The nanobody in this study covered a mostly helical patch on a MarR family DNA-binding transcriptional regulator from Bacillota, where acidic side chains lay among hydrophobic ones. All structures and binding outcomes here were computed, and none was measured in an experiment.

Target sequence, possibly a single domain of the protein: MQGLLQRFFSLHRPLLSKLNELLGEYNLSYSLWQVILYLKNNQPSSLVDIANYYDIEKPSITRRVHRLEEGLIVKTISGKDRREKIIELTEIGEELYKVCRERITELENNVVRDISENDQISTFETLTKIQKNITNEKEI

Starting nanobody: QVQLVESGGGLVQPGGRLRLSCAASGFTFSKATLQWYRQSPGTERELVAAIIPKLDKADYGDSVKGRFTISRDNAKTTVYLEMNSLKPEDTATYYCSAWNPEGKYWGRGTQVTVSS

The predicted pose of the binder on its target:
Amino acid sequence: MQGLLQRFFSLHRPLLSKLNELLGEYNLSYSLWQVILYLKNNQPSSLVDIANYYDIEKPSITRRVHRLEEGLIVKTISGKDRREKIIELTEIGEELYKVCRERITELENNVVRDISENDQISTFETLTKIQKNITNEKEI
Amino acid sequence: QVQLVESGGGLVQPGGRLRLSCAASGFTFSKATLQWYRQSPGTERELVAAIIPKLDKADYGDSVKGRFTISRDNAKTTVYLEMNSLKPEDTATYYCSAWNPEGKYWGRGTQVTVSS
Repeated sequence: MQGLLQRFFSLHRPLLSKLNELLGEYNLSYSLWQVILYLKNNQPSSLVDIANYYDIEKPSITRRVHRLEEGLIVKTISGKDRREKIIELTEIGEELYKVCRERITELENNVVRDISENDQISTFETLTKIQKNITNEKEI
Repeated sequence: QVQLVESGGGLVQPGGRLRLSCAASGFTFSKATLQWYRQSPGTERELVAAIIPKLDKADYGDSVKGRFTISRDNAKTTVYLEMNSLKPEDTATYYCSAWNPEGKYWGRGTQVTVSS
């Protein structure tokens, strides 16, 4: 289908903008939220694991984690190796996740308003298939 | 342009009390996470207390819980630390700090000395 990628990118930026505005109310950004979300699903975790999951350079993840530690959202729990940090959410971080998750769910519901459940499911499955095609694409 | 100015430190006897103040400017005070840290010579800076505004929650270090209270006055853009039942081990330089997505900001500190 011609124009599919243009449609996708025209959607992505306004969604990200709304998400950053929402998260900004809690002193967060999407980049900081990515760490919180990963930890909620995968904690305890190393910085390398987070960097690999998002395909983001480790120095960037290190800076995000440092910012979250400064905000009392993330803590280091490993004492074995000072170079290998293992991190998890604090009690504050867990509570902040719950509050932000609720607000993000409200945004998601608004974004799909007046769209049938069948169309929502079909879209979700189609995006998953597209992601697989991109990931398994042979290099040229 | 961010300023955090601590005051209220001094010399106090064991069992005494002090109230620290931190006047803030140059950022949106009501939305920032506000913190008190302390540091004694030869030690690492440690968290004493914090207010996380949207969670309506205060957090305290284990060694000060029950004795110290953090509070804020948004109209005066001032954060406070009420210190009761002071002990010699509370002797330190106390620093006010603010955190938001743009950065972490520090005051110059105020000295608290607990000695008989």

Residues are numbered sequentially along each chain, without an antibody numbering scheme. The patch comprised target residues G24 to L28, R67, L68, E70 to I73, and a helix face bearing E91, I92, E95, L96 and V99. The binder's CDR2 lay against that helix, CDR1 reached N27 and E70, and CDR3 spanned N27 and the stretch from R67 to I73. Each mutant was compared with the baseline, the best design up to that point.

## K54->P

When K54->P was made in CDR2, predicted binding to the target went down. The lysine had rested against target E25 and Y26, whereas the proline mutant could not be placed on the target with confidence. Proline restricts the backbone and lacks an amide hydrogen, so it may have distorted the loop. The starting design remained the baseline.

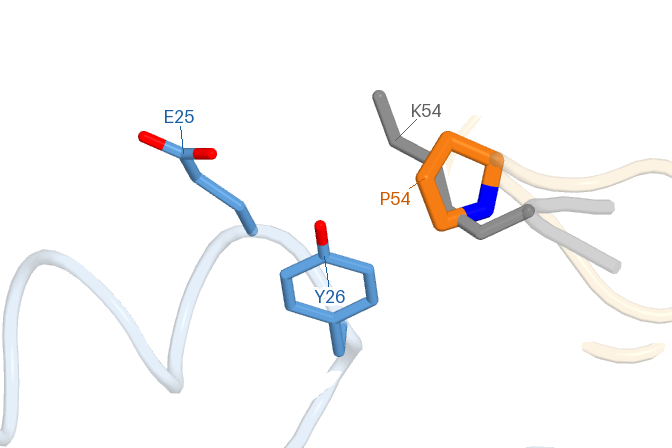
K54->P near target E25 and Y26, with the old side chain in gray, the new one in orange and target residues in blue. Each close-up shows one of several predicted models, with close polar atoms joined by dashes; a bond that most other predictions lack is treated as absent in the text.

## P101->Q

The effect of P101->Q on predicted binding was neutral. This CDR3 proline had leaned on target N27 and made a backbone hydrogen bond to R67. Glutamine made backbone bonds to both, and binder W99 added one to N27. The new bonding perhaps only offset the lost packing and rigidity, and the mutation was not kept.

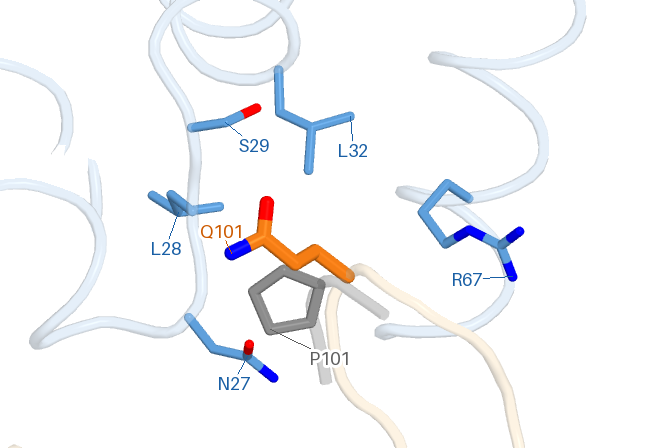
P101->Q with target N27, L28, S29, L32 and R67.

## A32->E and L55->P

With A32->E and L55->P, the modelled association seemed to deteriorate. Binder position 32 in CDR1 only grazed target N27 with either side chain. In CDR2, proline touched target E95, L96 and V99 just as leucine had, and binder P101 gained contact with target L28 and L32. These contacts did not explain the decline, and both mutations were dropped.

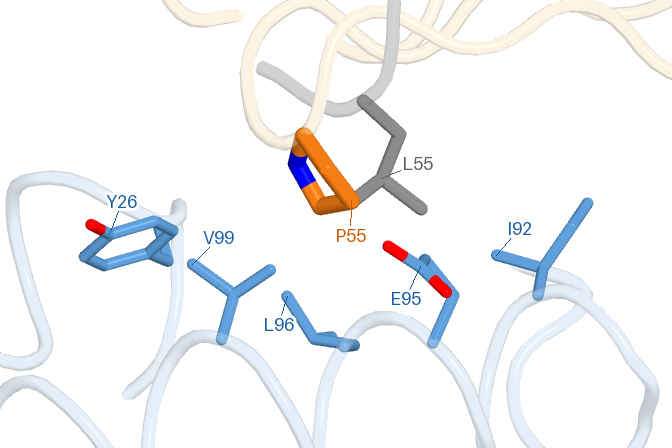
L55->P with target Y26, I92, E95, L96 and V99.

## N100->T and P101->Q

Together, N100->T and P101->Q probably left the nanobody binding more tightly, according to the prediction. In CDR3, N100 had hardly reached target N27 and R67, but T100 made a backbone hydrogen bond to R67. Binder Q101 bonded through its backbone to N27 and R67 and also to the backbone of target L28.

Since glutamine alone had been neutral, the gain pointed to threonine, by itself or in partnership with Q101. Its branched side chain may have settled the loop into a shape suited to these bonds. This mutant became the baseline.

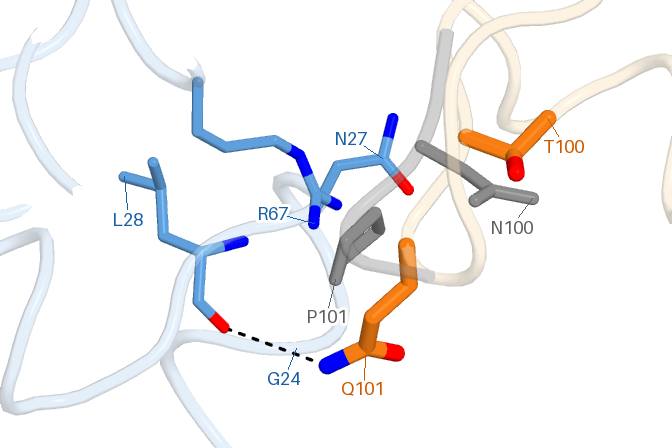
N100->T and P101->Q with target G24, N27, L28 and R67.

## K31->D and G103->V

Swapping in K31->D and G103->V gave a weaker predicted binder. In the baseline, K31 of CDR1 formed a salt bridge with target E25. Aspartate kept the backbone bond to target N27 but lost the bridge, putting a negative charge near an acidic residue. In CDR3, valine merely brushed target R67, as glycine had.

Binder K54 also lost its bridge to E25, and T100 its bond to R67, despite new packing by Q101. Either mutation could have been responsible, and neither was kept.

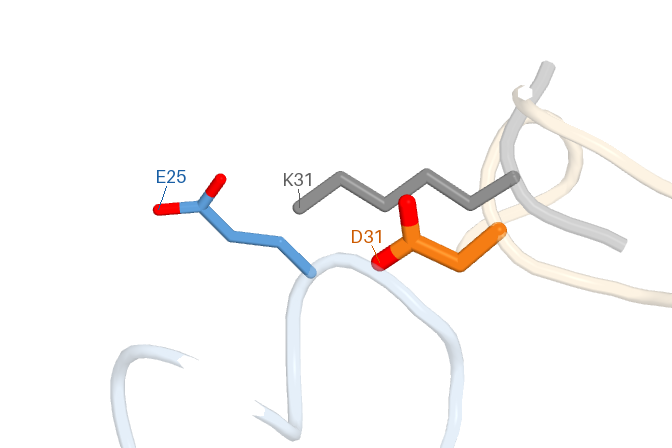
K31->D beside target E25.

## K31->I and P53->I

When K31->I and P53->I were made, predicted binding went up. Binder I31 gave up the lysine's salt bridge and backbone bond and instead lay against target E25 and N27, while binder W99 gained a backbone bond to N27. Even polar residues offer carbon surface that a hydrophobic side chain can cover.

Position 53 in CDR2 had no lasting target contact before or after, though removing a proline could have relaxed the loop. The credit could not be divided, and both mutations entered the baseline.

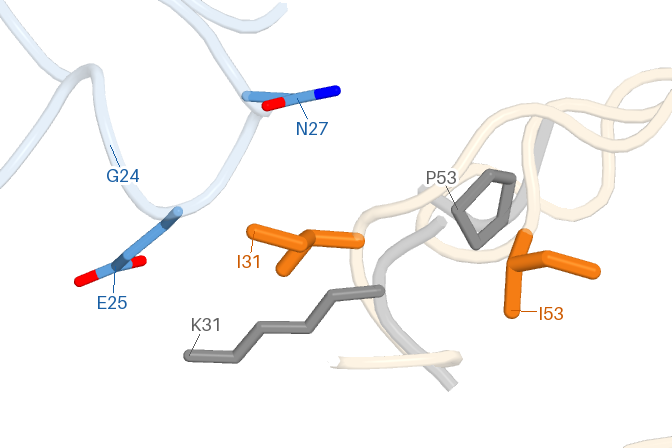
K31->I and P53->I with target G24, E25 and N27.

## L55->W

The computed effect of L55->W on binding was detrimental. The baseline's leucine sat against target Y26, L96 and V99, and tryptophan traded Y26 for E95. Binder I31 lost its packing on target N27 and K57 on E95, although Q101 gained contacts at target G24 and N27. The large ring may have nudged the binder out of position, and leucine stayed.

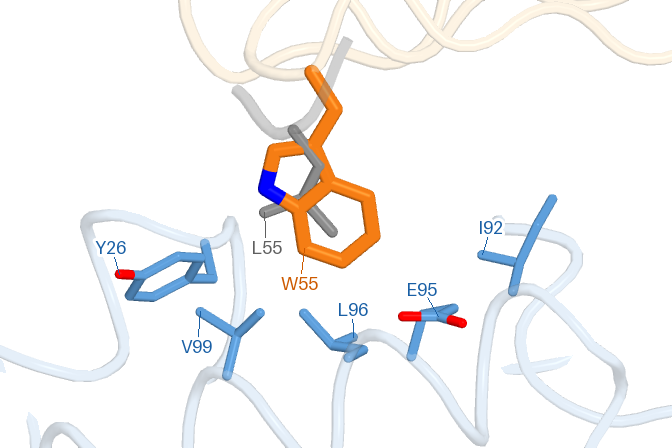
L55->W with target Y26, I92, E95, L96 and V99.

## K54->A

With K54->A, the predicted association seemed to hold. Alanine touched target Y26 as lysine had, and binder T100 gained a backbone bond to target N27. The lysine's length and charge thus appeared dispensable, suggesting that the earlier proline had troubled the backbone. The baseline was unchanged.

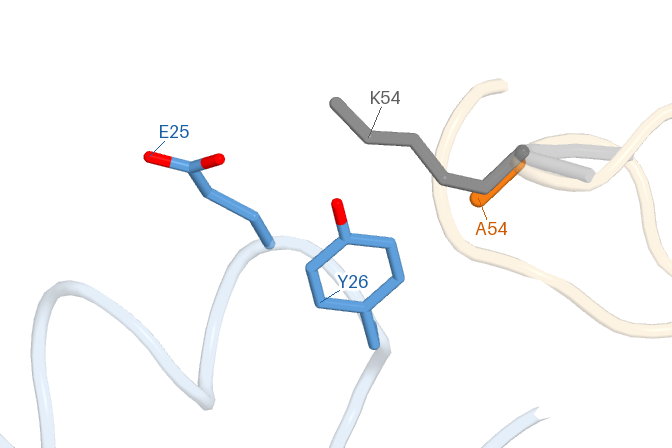
K54->A beside target E25 and Y26.

## D59->E

D59->E probably left the modelled nanobody binding just as tightly. Both versions of this CDR2 residue lay on target I92 and held a negative charge close to target E91. An extra methylene altered neither the packing nor the likely repulsion, and aspartate was retained.

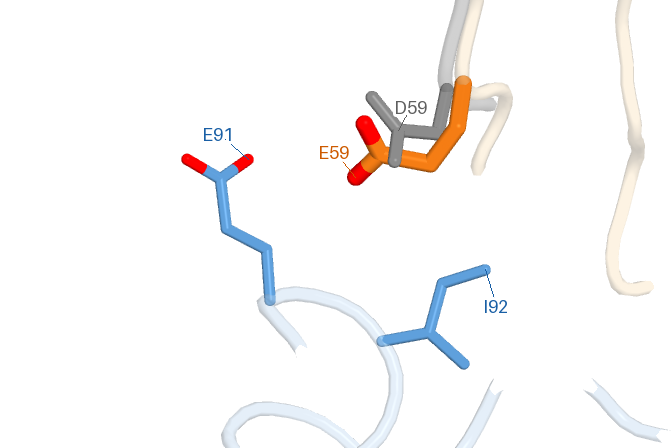
D59->E beside target E91 and I92.

## L55->I

Swapping in L55->I produced a stronger predicted binder. Isoleucine preserved the leucine's contacts with target Y26, L96 and V99 and added E95, while binder K54 came to rest on target E25. Isoleucine matches leucine in size but branches nearer the backbone, which apparently fitted this largely hydrophobic spot better than leucine or bulky tryptophan did. The mutation joined the baseline.

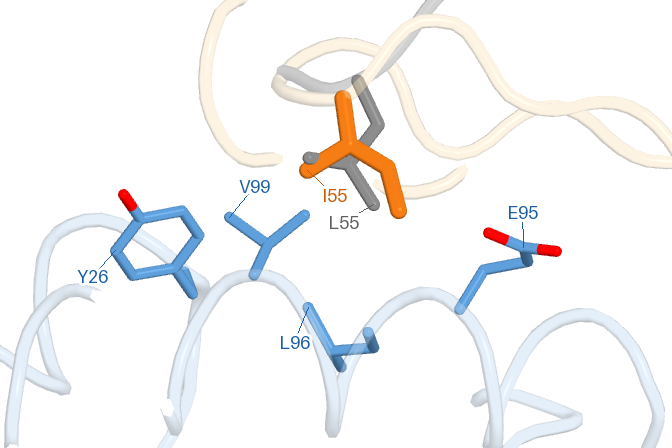
L55->I with target Y26, E95, L96 and V99.

## I31->V and W99->Y

When I31->V and W99->Y were made, predicted binding fell sharply. The shorter V31 still touched target E25 but no longer N27. In CDR3, W99 had spread across target N27, R67, L68, E70, G71 and I73. Tyrosine added a hydrogen bond to R67 but lost the hydrophobic L68 and I73, and binder K54 slipped off E25.

Reduced packing was a plausible cause, though the two mutations were not tested separately. Both were discarded.

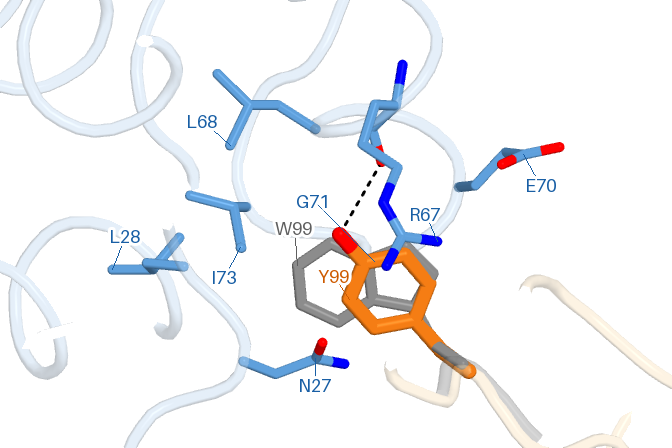
W99->Y with target N27, L28, R67, L68, E70, G71 and I73.

## D59->N and G103->Y

The combined effect of D59->N and G103->Y on predicted binding was unfavorable. Binder N59 stayed on target I92 and removed the like charge near E91, while Y103 and Q101 each gained a backbone bond to target R67. These changes looked helpful and did not account for the result. The baseline stood.

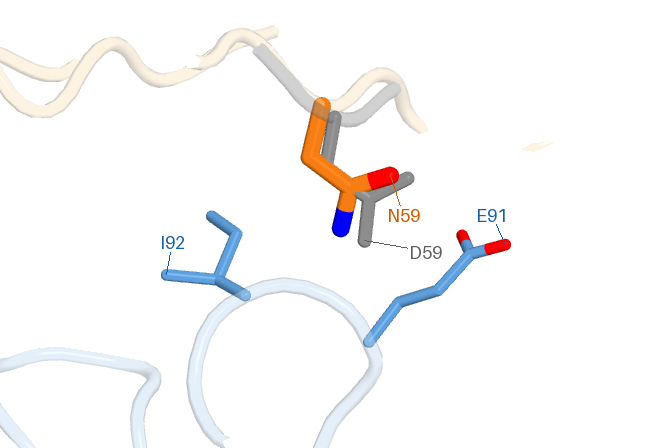
D59->N beside target E91 and I92.

## G103->M

With G103->M, the computed association seemed to weaken. Glycine had skimmed target R67, and methionine found no stable partner. Binder T100 lost its backbone bond to R67, while W99 and E102 picked up target L32 and E102 bonded to target S29.

Glycine permits backbone angles that other residues disfavor, so CDR3 may have needed it to hold its shape. That reading also fitted the earlier mutants carrying valine or tyrosine here. Glycine was kept.

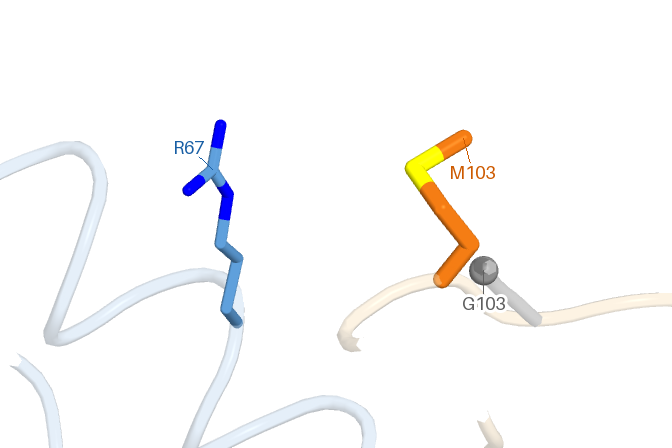
G103->M near target R67.

## T33->I and Q101->Y

T33->I with Q101->Y probably left the nanobody binding less tightly in the model. In CDR1, T33 had scarcely met target G71, whereas isoleucine settled on target I73. Binder Y101 made backbone bonds to target N27 and R67 but lacked the glutamine's bond to the G24 backbone.

Elsewhere, binder I55 lost target Y26 and L96, and W99 lost its backbone bond to N27 as I31 gained one. Local gains may have come at the expense of the wider fit, and neither mutation was adopted.

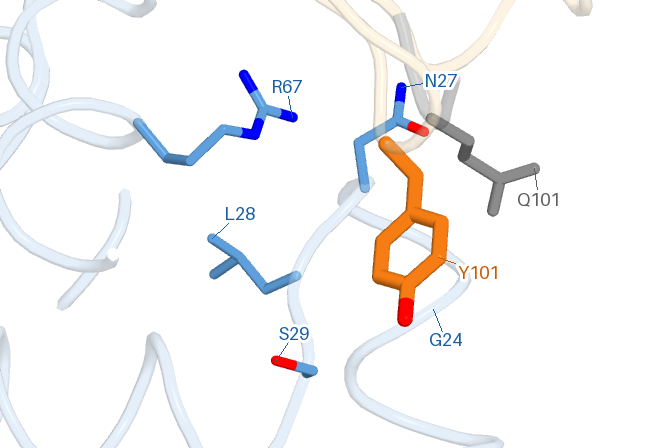
Q101->Y with target G24, N27, L28, S29 and R67.

## I31->Q and G103->Y

Swapping in I31->Q and G103->Y yielded a much weaker predicted binder. Binder Q31 retained target E25 but lost N27, and Y103 only grazed target R67. Binder K54 formed a salt bridge with E25.

The drop exceeded that of the earlier Y103 mutant, hinting that I31 mattered, although that mutant had also carried D59->N. The baseline did not change.

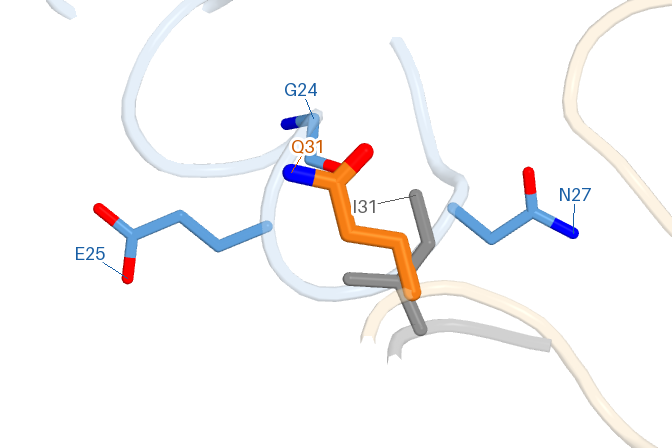
I31->Q with target G24, E25 and N27.

## D59->F and K104->N

When D59->F and K104->N were made, predicted binding declined. Binder F59 shed the negative charge and spread over target E91, I92 and E95, but nearby I55 lost E95 and L96, and K54 exchanged packing on target E25 for a salt bridge. In CDR3, N104 still touched target E70 but lacked the lysine's hydrogen bond to its backbone. Crowding by the ring or the missing bond could have been the cause, and both mutations were set aside.

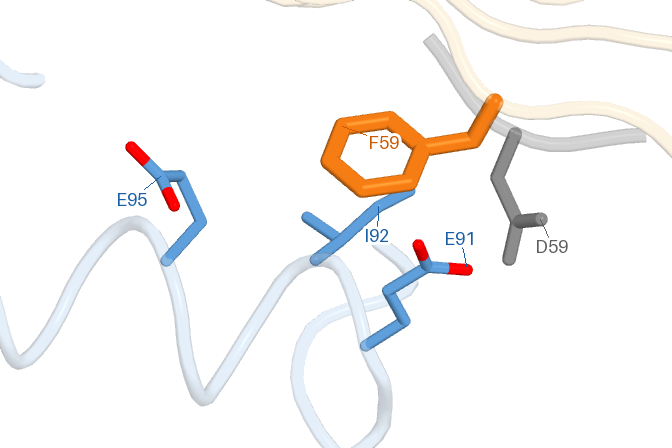
D59->F with target E91, I92 and E95.

## What the target favored

The best design carried K31->I, P53->I, L55->I, N100->T and P101->Q. It was predicted to bind far better than the starting nanobody, with a confidently modelled interface.

Final nanobody: QVQLVESGGGLVQPGGRLRLSCAASGFTFSIATLQWYRQSPGTERELVAAIIIKIDKADYGDSVKGRFTISRDNAKTTVYLEMNSLKPEDTATYYCSAWTQEGKYWGRGTQVTVSS

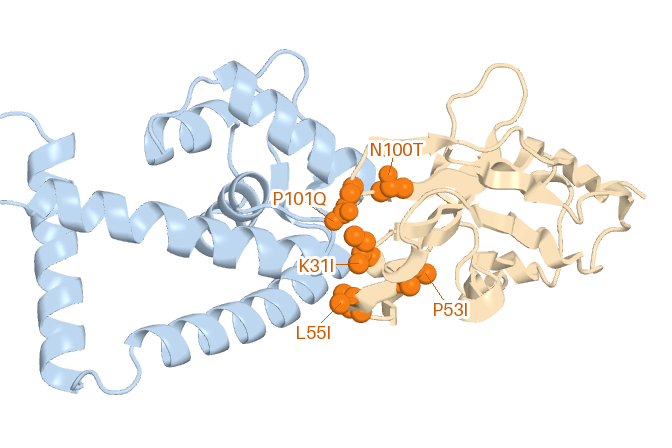
The final complex, with the target in pale blue, the binder in pale orange and side chains that differ from the start as orange spheres.

The predictions favored a medium, branched hydrophobic side chain at binder position 55, against target Y26, E95, L96 and V99. With less certainty, since these were changed only in pairs, they favored isoleucine at 31 over target E25 and N27, and tryptophan at 99 reaching target L68 and I73. In CDR3, the polar pair T100 and Q101 supplied hydrogen bonds around target G24, N27 and R67, with glycine preferred at 103. Binder Q35 and K104 bonded to the target E70 backbone, while L47 and I52 covered target L72 and I92, respectively.

Binder position 54 tolerated alanine and 59 tolerated glutamate, but neither mutant that removed the charge at 59 came out ahead. The predictions argued against proline at 54, a bulky ring at 55 and larger residues at 103, and more tentatively against proline at 55 or trading away the packing at 31 and 99.